# A nanobody against an L,D-transpeptidase-like protein

A tryptophan sits on a loop at one edge of this binding site, which continues across nonpolar strand residues to a helix bearing a pair of glutamates. The target is an L,D-transpeptidase-like protein from Chitinophagaceae, and the binder is a nanobody. Every structure and every verdict on binding here comes from a prediction, not a measurement.

Target sequence: MALVLTSVAISQPKVDKDEYYVVIKKSDFTLTVYNRNHVWVARYPVVFGSKDLGDKMIAGDRKTPEGTFHIVSKKVHSKWCRFLALDYPNAESYEKFNERKAHGVISPNASIGGGIGIHGTWPNEDFAVDNYQPWTEGCISTKNEYIIELYNLLPVGTKVIIEP

Starting nanobody: QVQLQESGGGLVQPGGSLRLSCAASGSTSDIFRMGWYRQAPGKQRELVAAILINGSTIYADSVKGRFTISRDNAKNTVYLQMNSLKPEDTAVYYCTARLARSPRDYWGQGTQVTVSS

Folding the sequences together gives this model.
């Protein structure tokens, strides 16, 4: 059993899942944090998994889903600095997925996918964000300094809206 | 819309301490984040420490455990306590502020820290 001792008596960030919300605007390659008064307080550059910025339709299409999501977990990530997991697929996701199947837009054998989150880059690879390089297979990636800020700011339950 | 005034730099022996201060004035109610970056000759500018509006702190691995960032919200001033200083800490230290509704950071003029025997 590893014993971790900390003597730092710092205040923990106040947990209020409604203090902030996030809007990711795919066409602008931005993630904006708004406070409860709808004032944007921080804006970060982001990249995605595909040059096709359309709504995610099936597993494996590398597209980033649109809709209203929430952060369901946060972790320190061994490869990508931090990972803030979203609740894709949610009820809105399945509604669209089932409608697309019913209208023949996607294969009846397609699966909806999962594993969508907000995370950093590989070590020393923040240039991917500066160069708008898609690399994530559908997740939202920002610079490692910025994902640390988001991790420290945003509690589990924070609303995340992803728009075209 | 904000002005940043650094102070506290100087020459110090290895193992010594310095305390940097950065006072913000102007449109300070919009400050989301204050922090310190440093740049040594021939190197890229790097984050040293930052403090977010919610009080959370961030440190570069190279300074963790030796440097402490703190804030006096009433004065819109951040401090960087630098202990156990090493020659590799020699750099110009820049105070920065990130404001709501602003796409870019504000920067002070910088203050030199030199760690040398």
């Amino acid at each position: 059993m590893a014993l971790v001792l900390t003597s730092v008596a710092i205040s923990q960030p106040k947990v209020d899942k409604d203090e902030y919300y996030v809007v990711i605007k795919k066409s602008d390659f931005t993630l904006t944090v708004y406070n409860r008064n709808h004032v944007w307080v921080a804006r970060y550059p982001v990249v995605f998994g595909s040059k096709d910025l359309g709504d995610k339709m099936i597993a494996g299409d590398r597209k980033t889903p649109e809709g209203t999501f929430h952060i369901v977990s946060k972790k320190v990530h061994s490869k990508w600095c931090r990972f803030l997991a979203l609740d894709y697929p949610n009820a809105e996701s399945y509604e669209k997925f089932n409608e697309r199947k019913a209208h023949g837009v996607i294969s009846p054998n397609a699966s909806i996918g999962g594993g969508i989150g907000i995370h950093g880059t590989w070590p020393n690879e923040d240039f991917a964000v500066d160069n708008y390089q898609p690399w994530t297979e559908g997740c939202i990636s920002t610079k490692n300094e910025y994902i640390i800020e988001l991790y420290n700011l945003l509690p589990v339950g924070t609303k995340v809206i992803i728009e075209p | 819309q904000v002005q940043l005034q650094e102070s506290g730099g100087g020459l110090v022996q290895p193992g010594g301490s310095l305390r940097l201060s950065c006072a913000a004035s102007g449109s300070t109610s919009d400050i989301f984040r204050m922090g310190w970056y440093r740049q040594a000759p021939g190197k890229q500018r790097e984050l040293v420490a930052a403090i977010l509006i919610n009080g959370s702190t961030i440190y570069a691995d190279s300074v963790k455990g030796r440097f402490t960032i703190s804030r006096d919200n009433a004065k819109n001033t951040v401090y960087l306590q630098m202990n156990s200083l090493k020659p590799e800490d020699t750099a110009v230290y820049y105070c920065t502020a990130r404001l709501a509704r602003s796409p870019r950071d504000y920067w002070g003029q910088g203050t030199q820290v030199t760690v040398s025997s």

Numbering is sequential along each chain and follows no antibody scheme. Each mutant is made from, and compared with, the best design so far, called the template. All substitutions are in the nanobody.

## CDR3 and the tryptophan loop

Q: In CDR3, R101 lies against target V39 and W40 and shares a backbone-to-backbone hydrogen bond with W40. True or false: the R101S mutant is predicted to bind less tightly than the starting nanobody.

A: False; it is predicted to bind more tightly, and it becomes the template. S101 gives up V39 but keeps both interactions with W40 and adds a hydrogen bond to that residue's backbone. In CDR2, S56 gains a hydrogen bond to the backbone of target N152. A short hydroxyl side chain probably suits the loop's exposed backbone better than a long, flexible arginine.

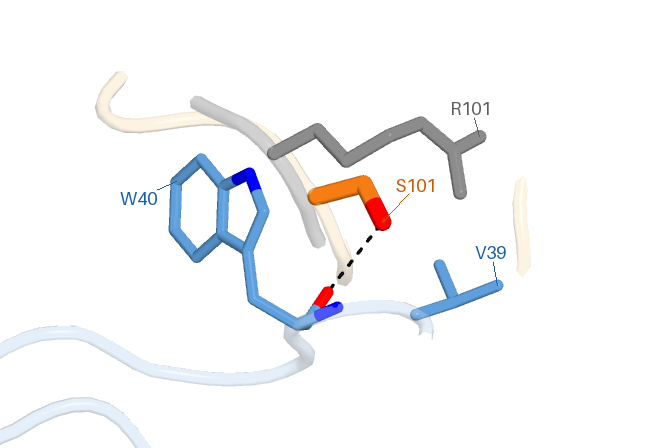
R101S beside target V39 and W40, with the old side chain in gray, the new one in orange and target residues in blue. Each close-up shows one of several predicted models, with close polar atoms joined by dashes; the description keeps to bonds found in a majority of the models.

Q: The next binder residue, S102, only grazes target W40. Is S102R likely to strengthen binding?

A: No, predicted binding is far weaker, and serine stays. R102 makes just as little contact with W40. Elsewhere, binder L47 gains contact with target E145, but binder L52 leaves target E149 and binder S56 loses its new hydrogen bond. Arginine's length or charge may shift the nanobody, though the local contacts do not show how.

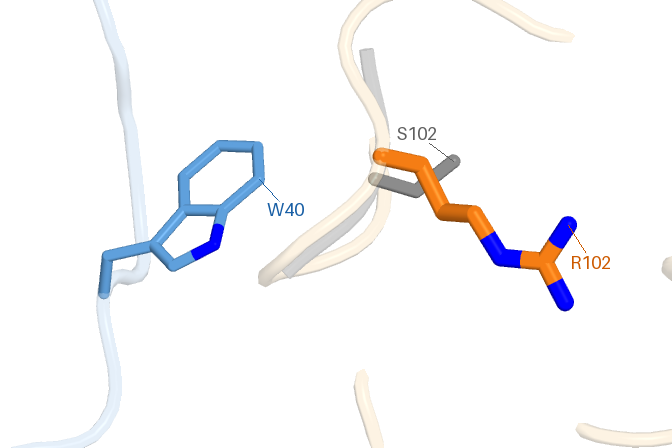
S102R next to target W40.

## The nonpolar patch and its rim

Q: I53 in CDR2 has only glancing contact with target Y20 and L153. After I53M, does predicted binding go down?

A: Yes, it goes down sharply, and the mutant cannot be placed reliably on the target. Such light contacts do not explain so large a loss. One possibility is that the branched isoleucine helps shape CDR2 in a way that flexible methionine cannot.

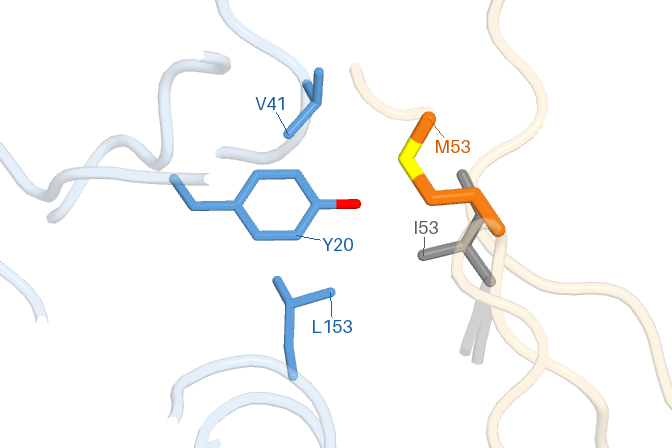
I53M with target Y20, V41 and L153.

Q: F32 in CDR1 rests on target V41, A42 and L153. Could F32V give the binder a tighter hold?

A: No, the modelled hold is far looser, and no convincing bound arrangement emerges. Phenylalanine spans nonpolar side chains from both a strand and the helix. Valine is also hydrophobic, but is probably too short to bridge them.

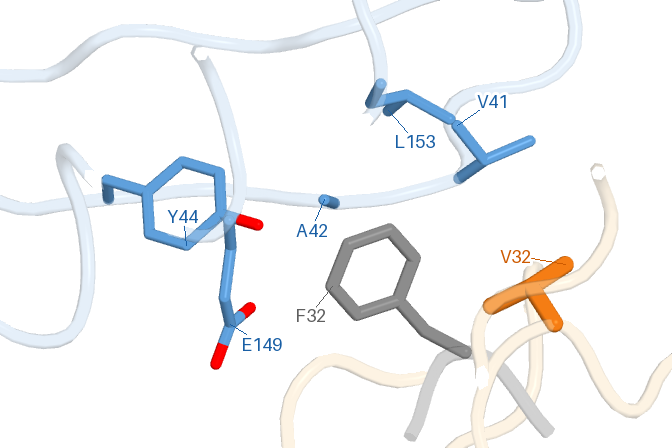
F32V among target V41, A42, Y44, E149 and L153.

Q: A100 in CDR3 sits against target V41. True or false: the A100F mutant is expected to bind less tightly than the template.

A: True, it is expected to bind far less tightly, and its position on the target becomes uncertain. Alanine's methyl group already reaches V41, so there is probably no room for an aromatic ring.

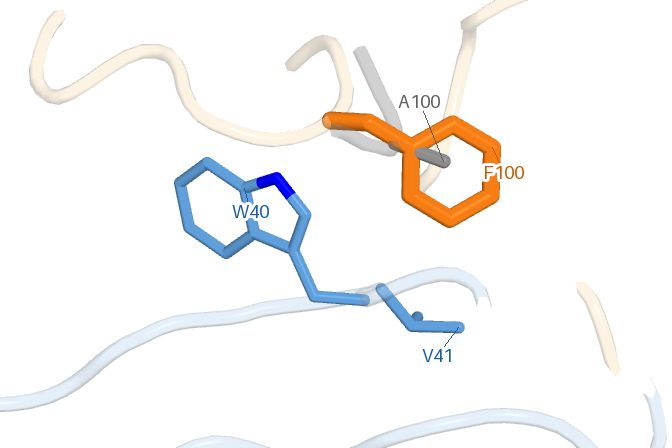
A100F near target W40 and V41.

Q: Back at the rim, binder S102 brushes target W40. Is S102Q likely to strengthen binding?

A: No, the prediction is about neutral, and the template keeps serine. Glutamine also just skims W40, and its longer, uncharged side chain apparently finds no useful partner.

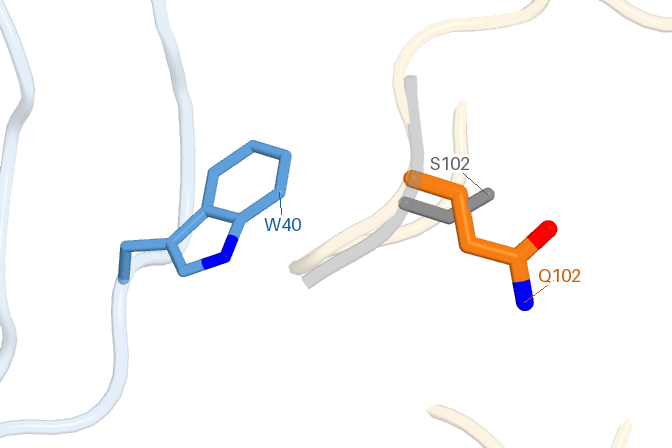
S102Q beside target W40.

## The acidic helix and the nearby strand

Q: R33 in CDR1 forms a salt bridge with target E149 in the current template. After R33K, does computed binding go down?

A: No, it goes up instead, and the template now carries both R101S and R33K. K33 forms salt bridges with target E145 as well as E149. Lysine keeps the positive charge, and its compact amino group may fit better between the glutamates. Arginine reaches both in the starting design, however, so the advantage may depend on how this template sits.

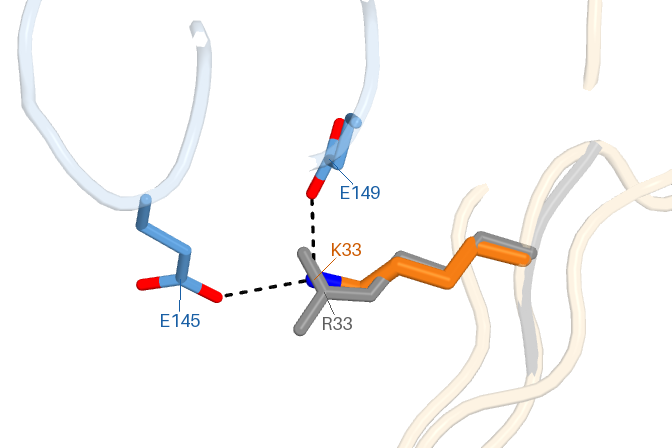
R33K with target E145 and E149.

Q: R98 in CDR3 also makes a salt bridge with target E149. Could R98S give the binder a tighter hold?

A: No, the predicted hold is much looser, with no dependable placement of the nanobody. Serine has neither the charge nor the reach of arginine, and binder K33 seems unable to make up for the loss.

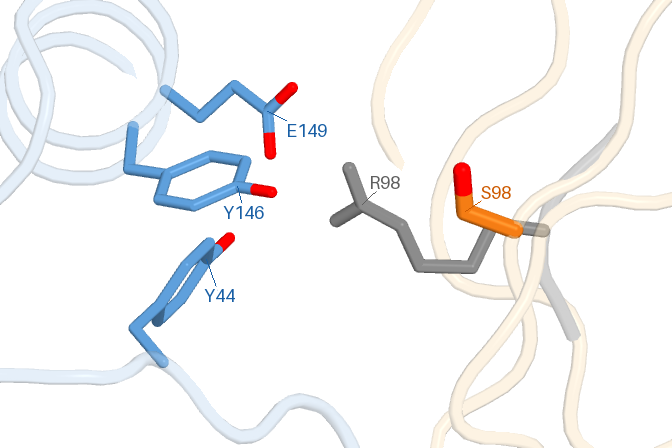
R98S with target Y44, Y146 and E149.

Q: L99 in CDR3 makes only faint contact with target V41. True or false: the L99I mutant is predicted to bind less tightly than the template.

A: True, predicted binding is weaker, so leucine stays. I99 has no consistent contact with the target. Little contact is lost, so the cause may instead be isoleucine's branch next to the backbone, which could alter the loop between binder R98 and A100.

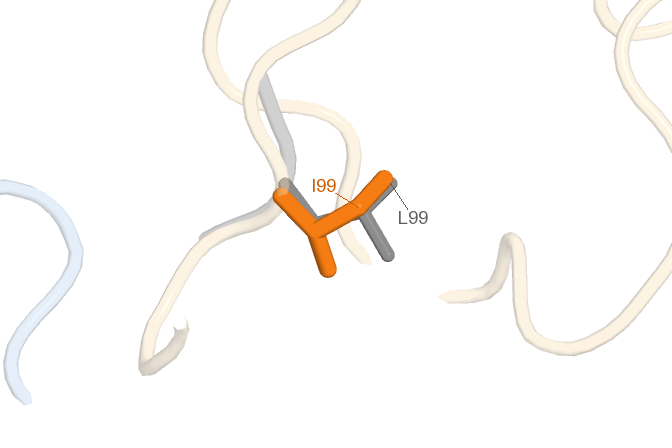
L99I, with no target residue close enough to be drawn.

## Around target N152 and L153

Q: N54 in CDR2 hydrogen-bonds to the backbone of target N152 and leans on L153. Is N54D likely to strengthen binding?

A: No, it is predicted to weaken binding greatly. D54 still meets L153, but its hydrogen bond is gone. Target N152 also loses its contact with binder L52 and its hydrogen bond with binder S56. Asparagine's amide can donate a hydrogen bond to a backbone carbonyl and charged aspartate cannot, which probably unsettles this stretch of CDR2.

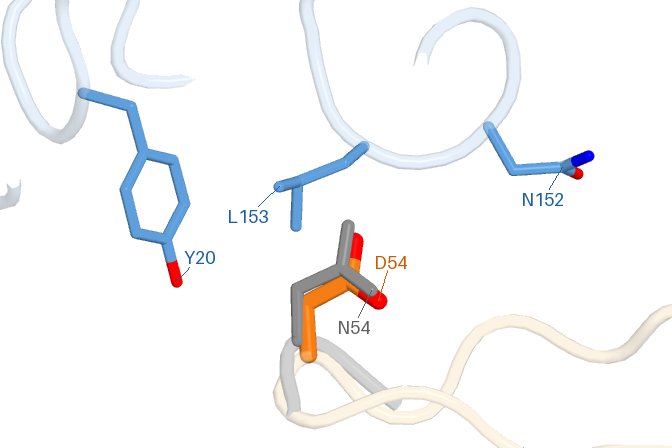
N54D near target Y20, N152 and L153.

Q: The ring of binder F32 covers target V41, A42 and L153. After F32L, does modelled binding go down?

A: Yes, it falls a long way. Of those residues, L32 reaches only A42, and binder S101 loses its hydrogen bonds to target W40. New contacts do not compensate: binder K33 and L52 settle against target E149 and L153, respectively, and binder R98 forms a salt bridge with target E145. Without the broad ring, the nanobody may tip toward the helix and away from the loop.

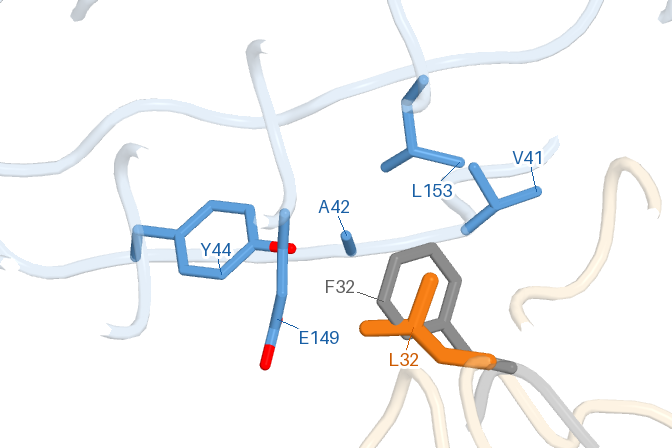
F32L among target V41, A42, Y44, E149 and L153.

Q: Binder N54 links to the backbone of target N152 while touching L153. Could N54R give a tighter hold?

A: No, the computed hold is far looser. R54 lies along target E19, Y20 and L153 and forms a salt bridge with E19, but it lacks the hydrogen bond to N152. Aspartate loses the same bond, which suggests that a short, well-placed donor is worth more here than extra contact or a new charge pair.

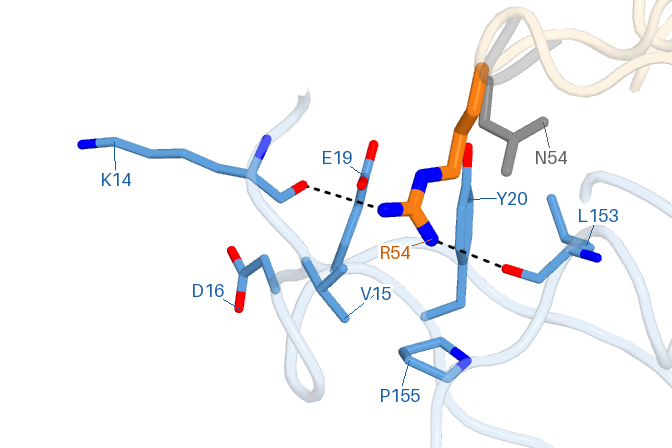
R54 of the N54R mutant with nearby target residues, including E19, Y20 and L153.

Q: F32I puts isoleucine where the binder's phenylalanine meets target V41, A42 and L153. True or false: this mutant is predicted to bind less tightly than the template.

A: True, and by a wide margin. I32 keeps only A42, binder I58 loses contact with target E149, and the hydrogen bonds between binder S101 and target W40 disappear again. Valine, leucine and isoleucine all fare badly, so this position appears to need phenylalanine's size and flat shape as well as its hydrophobicity.

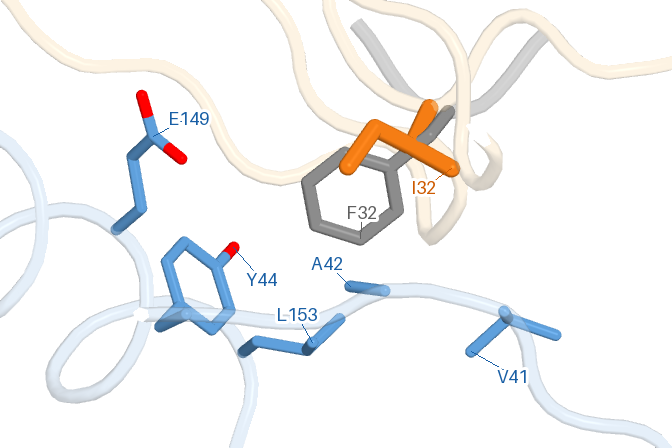
F32I among target V41, A42, Y44, E149 and L153.

## CDR3 between loop and helix

Q: Binder S102 sits at the fringe of target W40. Is the nonpolar substitution S102V likely to strengthen binding?

A: No, it is probably neutral, with predicted binding about the same. V102 remains at the fringe, apparently too far out to bury much surface against the tryptophan.

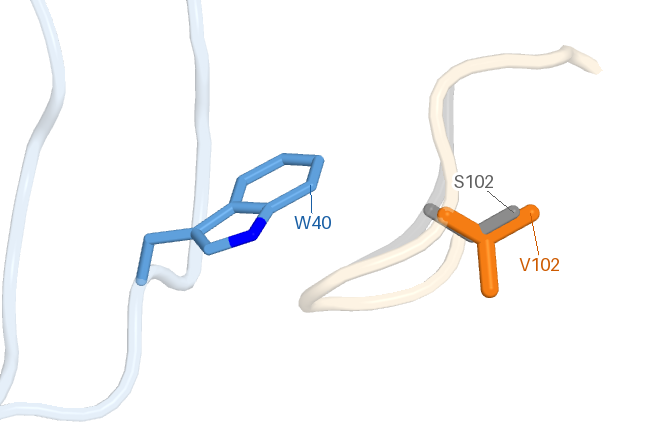
S102V next to target W40.

Q: S102N puts a short amide at that same point of light contact with target W40. Does predicted binding go down?

A: No, it stays about level, and serine is retained. N102 hardly engages W40 either. Serine, glutamine, valine and asparagine behave alike, which suggests a tolerant position where the trouble with arginine comes from its charge or greater length.

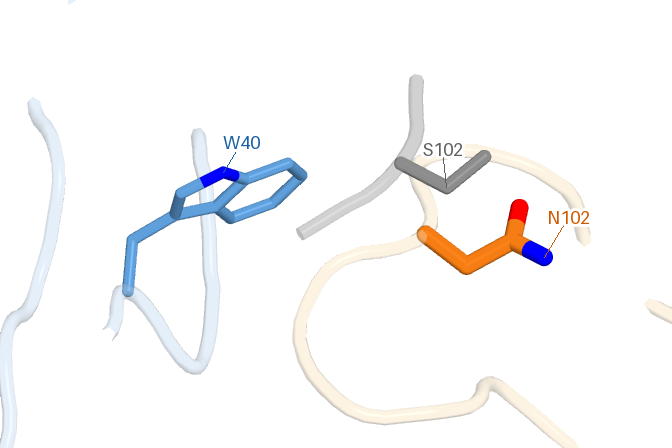
S102N next to target W40.

Q: Binder R98 pairs its charge with target E149. Could the aromatic substitution R98Y give a tighter hold?

A: No, the expected hold is far looser, and the prediction settles on no trustworthy complex. Tyrosine is large and can donate a hydrogen bond, but those properties apparently cannot replace the salt bridge.

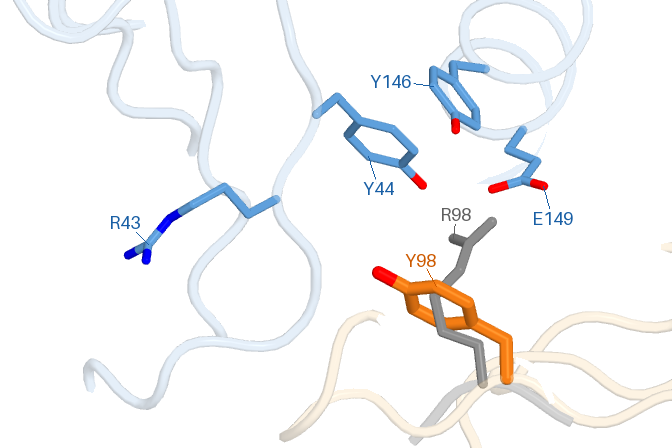
R98Y with target R43, Y44, Y146 and E149.

Q: P103 in CDR3 just brushes target W40. True or false: the P103A mutant is predicted to bind less tightly than the template.

A: False; predicted binding is roughly equal, and the template keeps proline. A103 has the same marginal contact with W40. The loop does not seem to depend on proline's rigidity here.

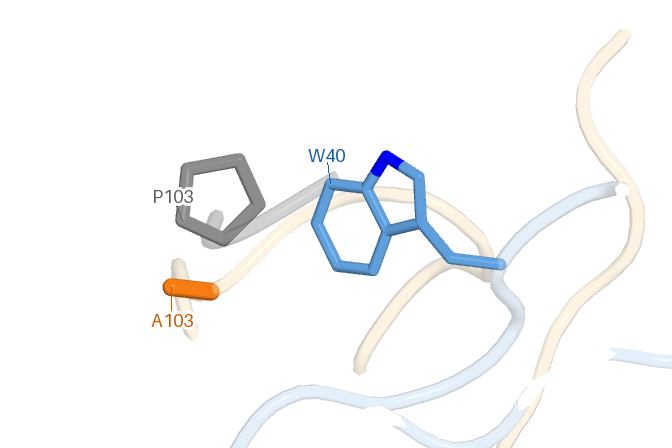
P103A beside target W40.

Q: R98K keeps a positive charge where the binder's arginine forms its salt bridge with target E149. Is it likely to strengthen binding?

A: No, predicted binding is far weaker. K98 makes no lasting contact with the target, and binder L52 and S56 lose their respective contact and hydrogen bond with target N152. Taken with serine and tyrosine, this suggests that the position needs arginine's reach and broad guanidinium group as well as its charge. The same swap helps at binder position 33, so a conservative substitution has to be judged in its own setting.

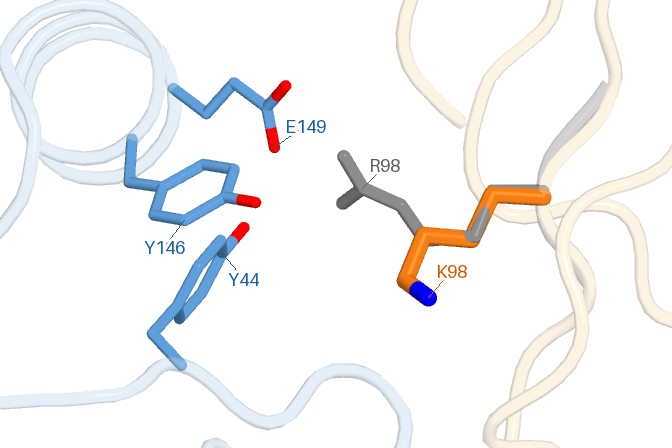
R98K with target Y44, Y146 and E149.

## The whole interface

The best design carries R101S and R33K. It is predicted to bind far better than the starting nanobody, and its interface is modelled with confidence.

Final nanobody: QVQLQESGGGLVQPGGSLRLSCAASGSTSDIFKMGWYRQAPGKQRELVAAILINGSTIYADSVKGRFTISRDNAKNTVYLQMNSLKPEDTAVYYCTARLASSPRDYWGQGTQVTVSS

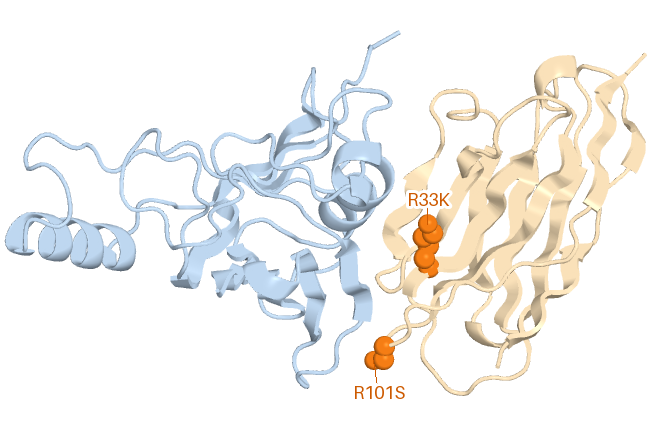
The final complex, with the target in pale blue, the binder in pale orange and the side chains that differ from the start as orange spheres.

At the target's acidic helix, the predictions favor positive side chains of particular shapes: lysine at binder position 33 for E145 and E149, and arginine at 98 for E149. Binder Y37, L52 and I58 also contact this helix, though no mutant tests them. On the nonpolar patch of target V41, A42 and L153, the predictions favor phenylalanine at 32, with a small alanine at 100. Where the target offers backbone, they favor short polar side chains: binder S101 at target W40, and binder N54, accompanied by S56, at target N152.

The predictions argue against aliphatic replacements for binder F32, a bulky ring at 100, charged residues at 54, arginine at 102, and replacing R98, even with lysine. Binder I53 and L99 are best kept despite their faint contacts. The uncharged substitutions tried at 102 and 103 are tolerated but bring no predicted gain.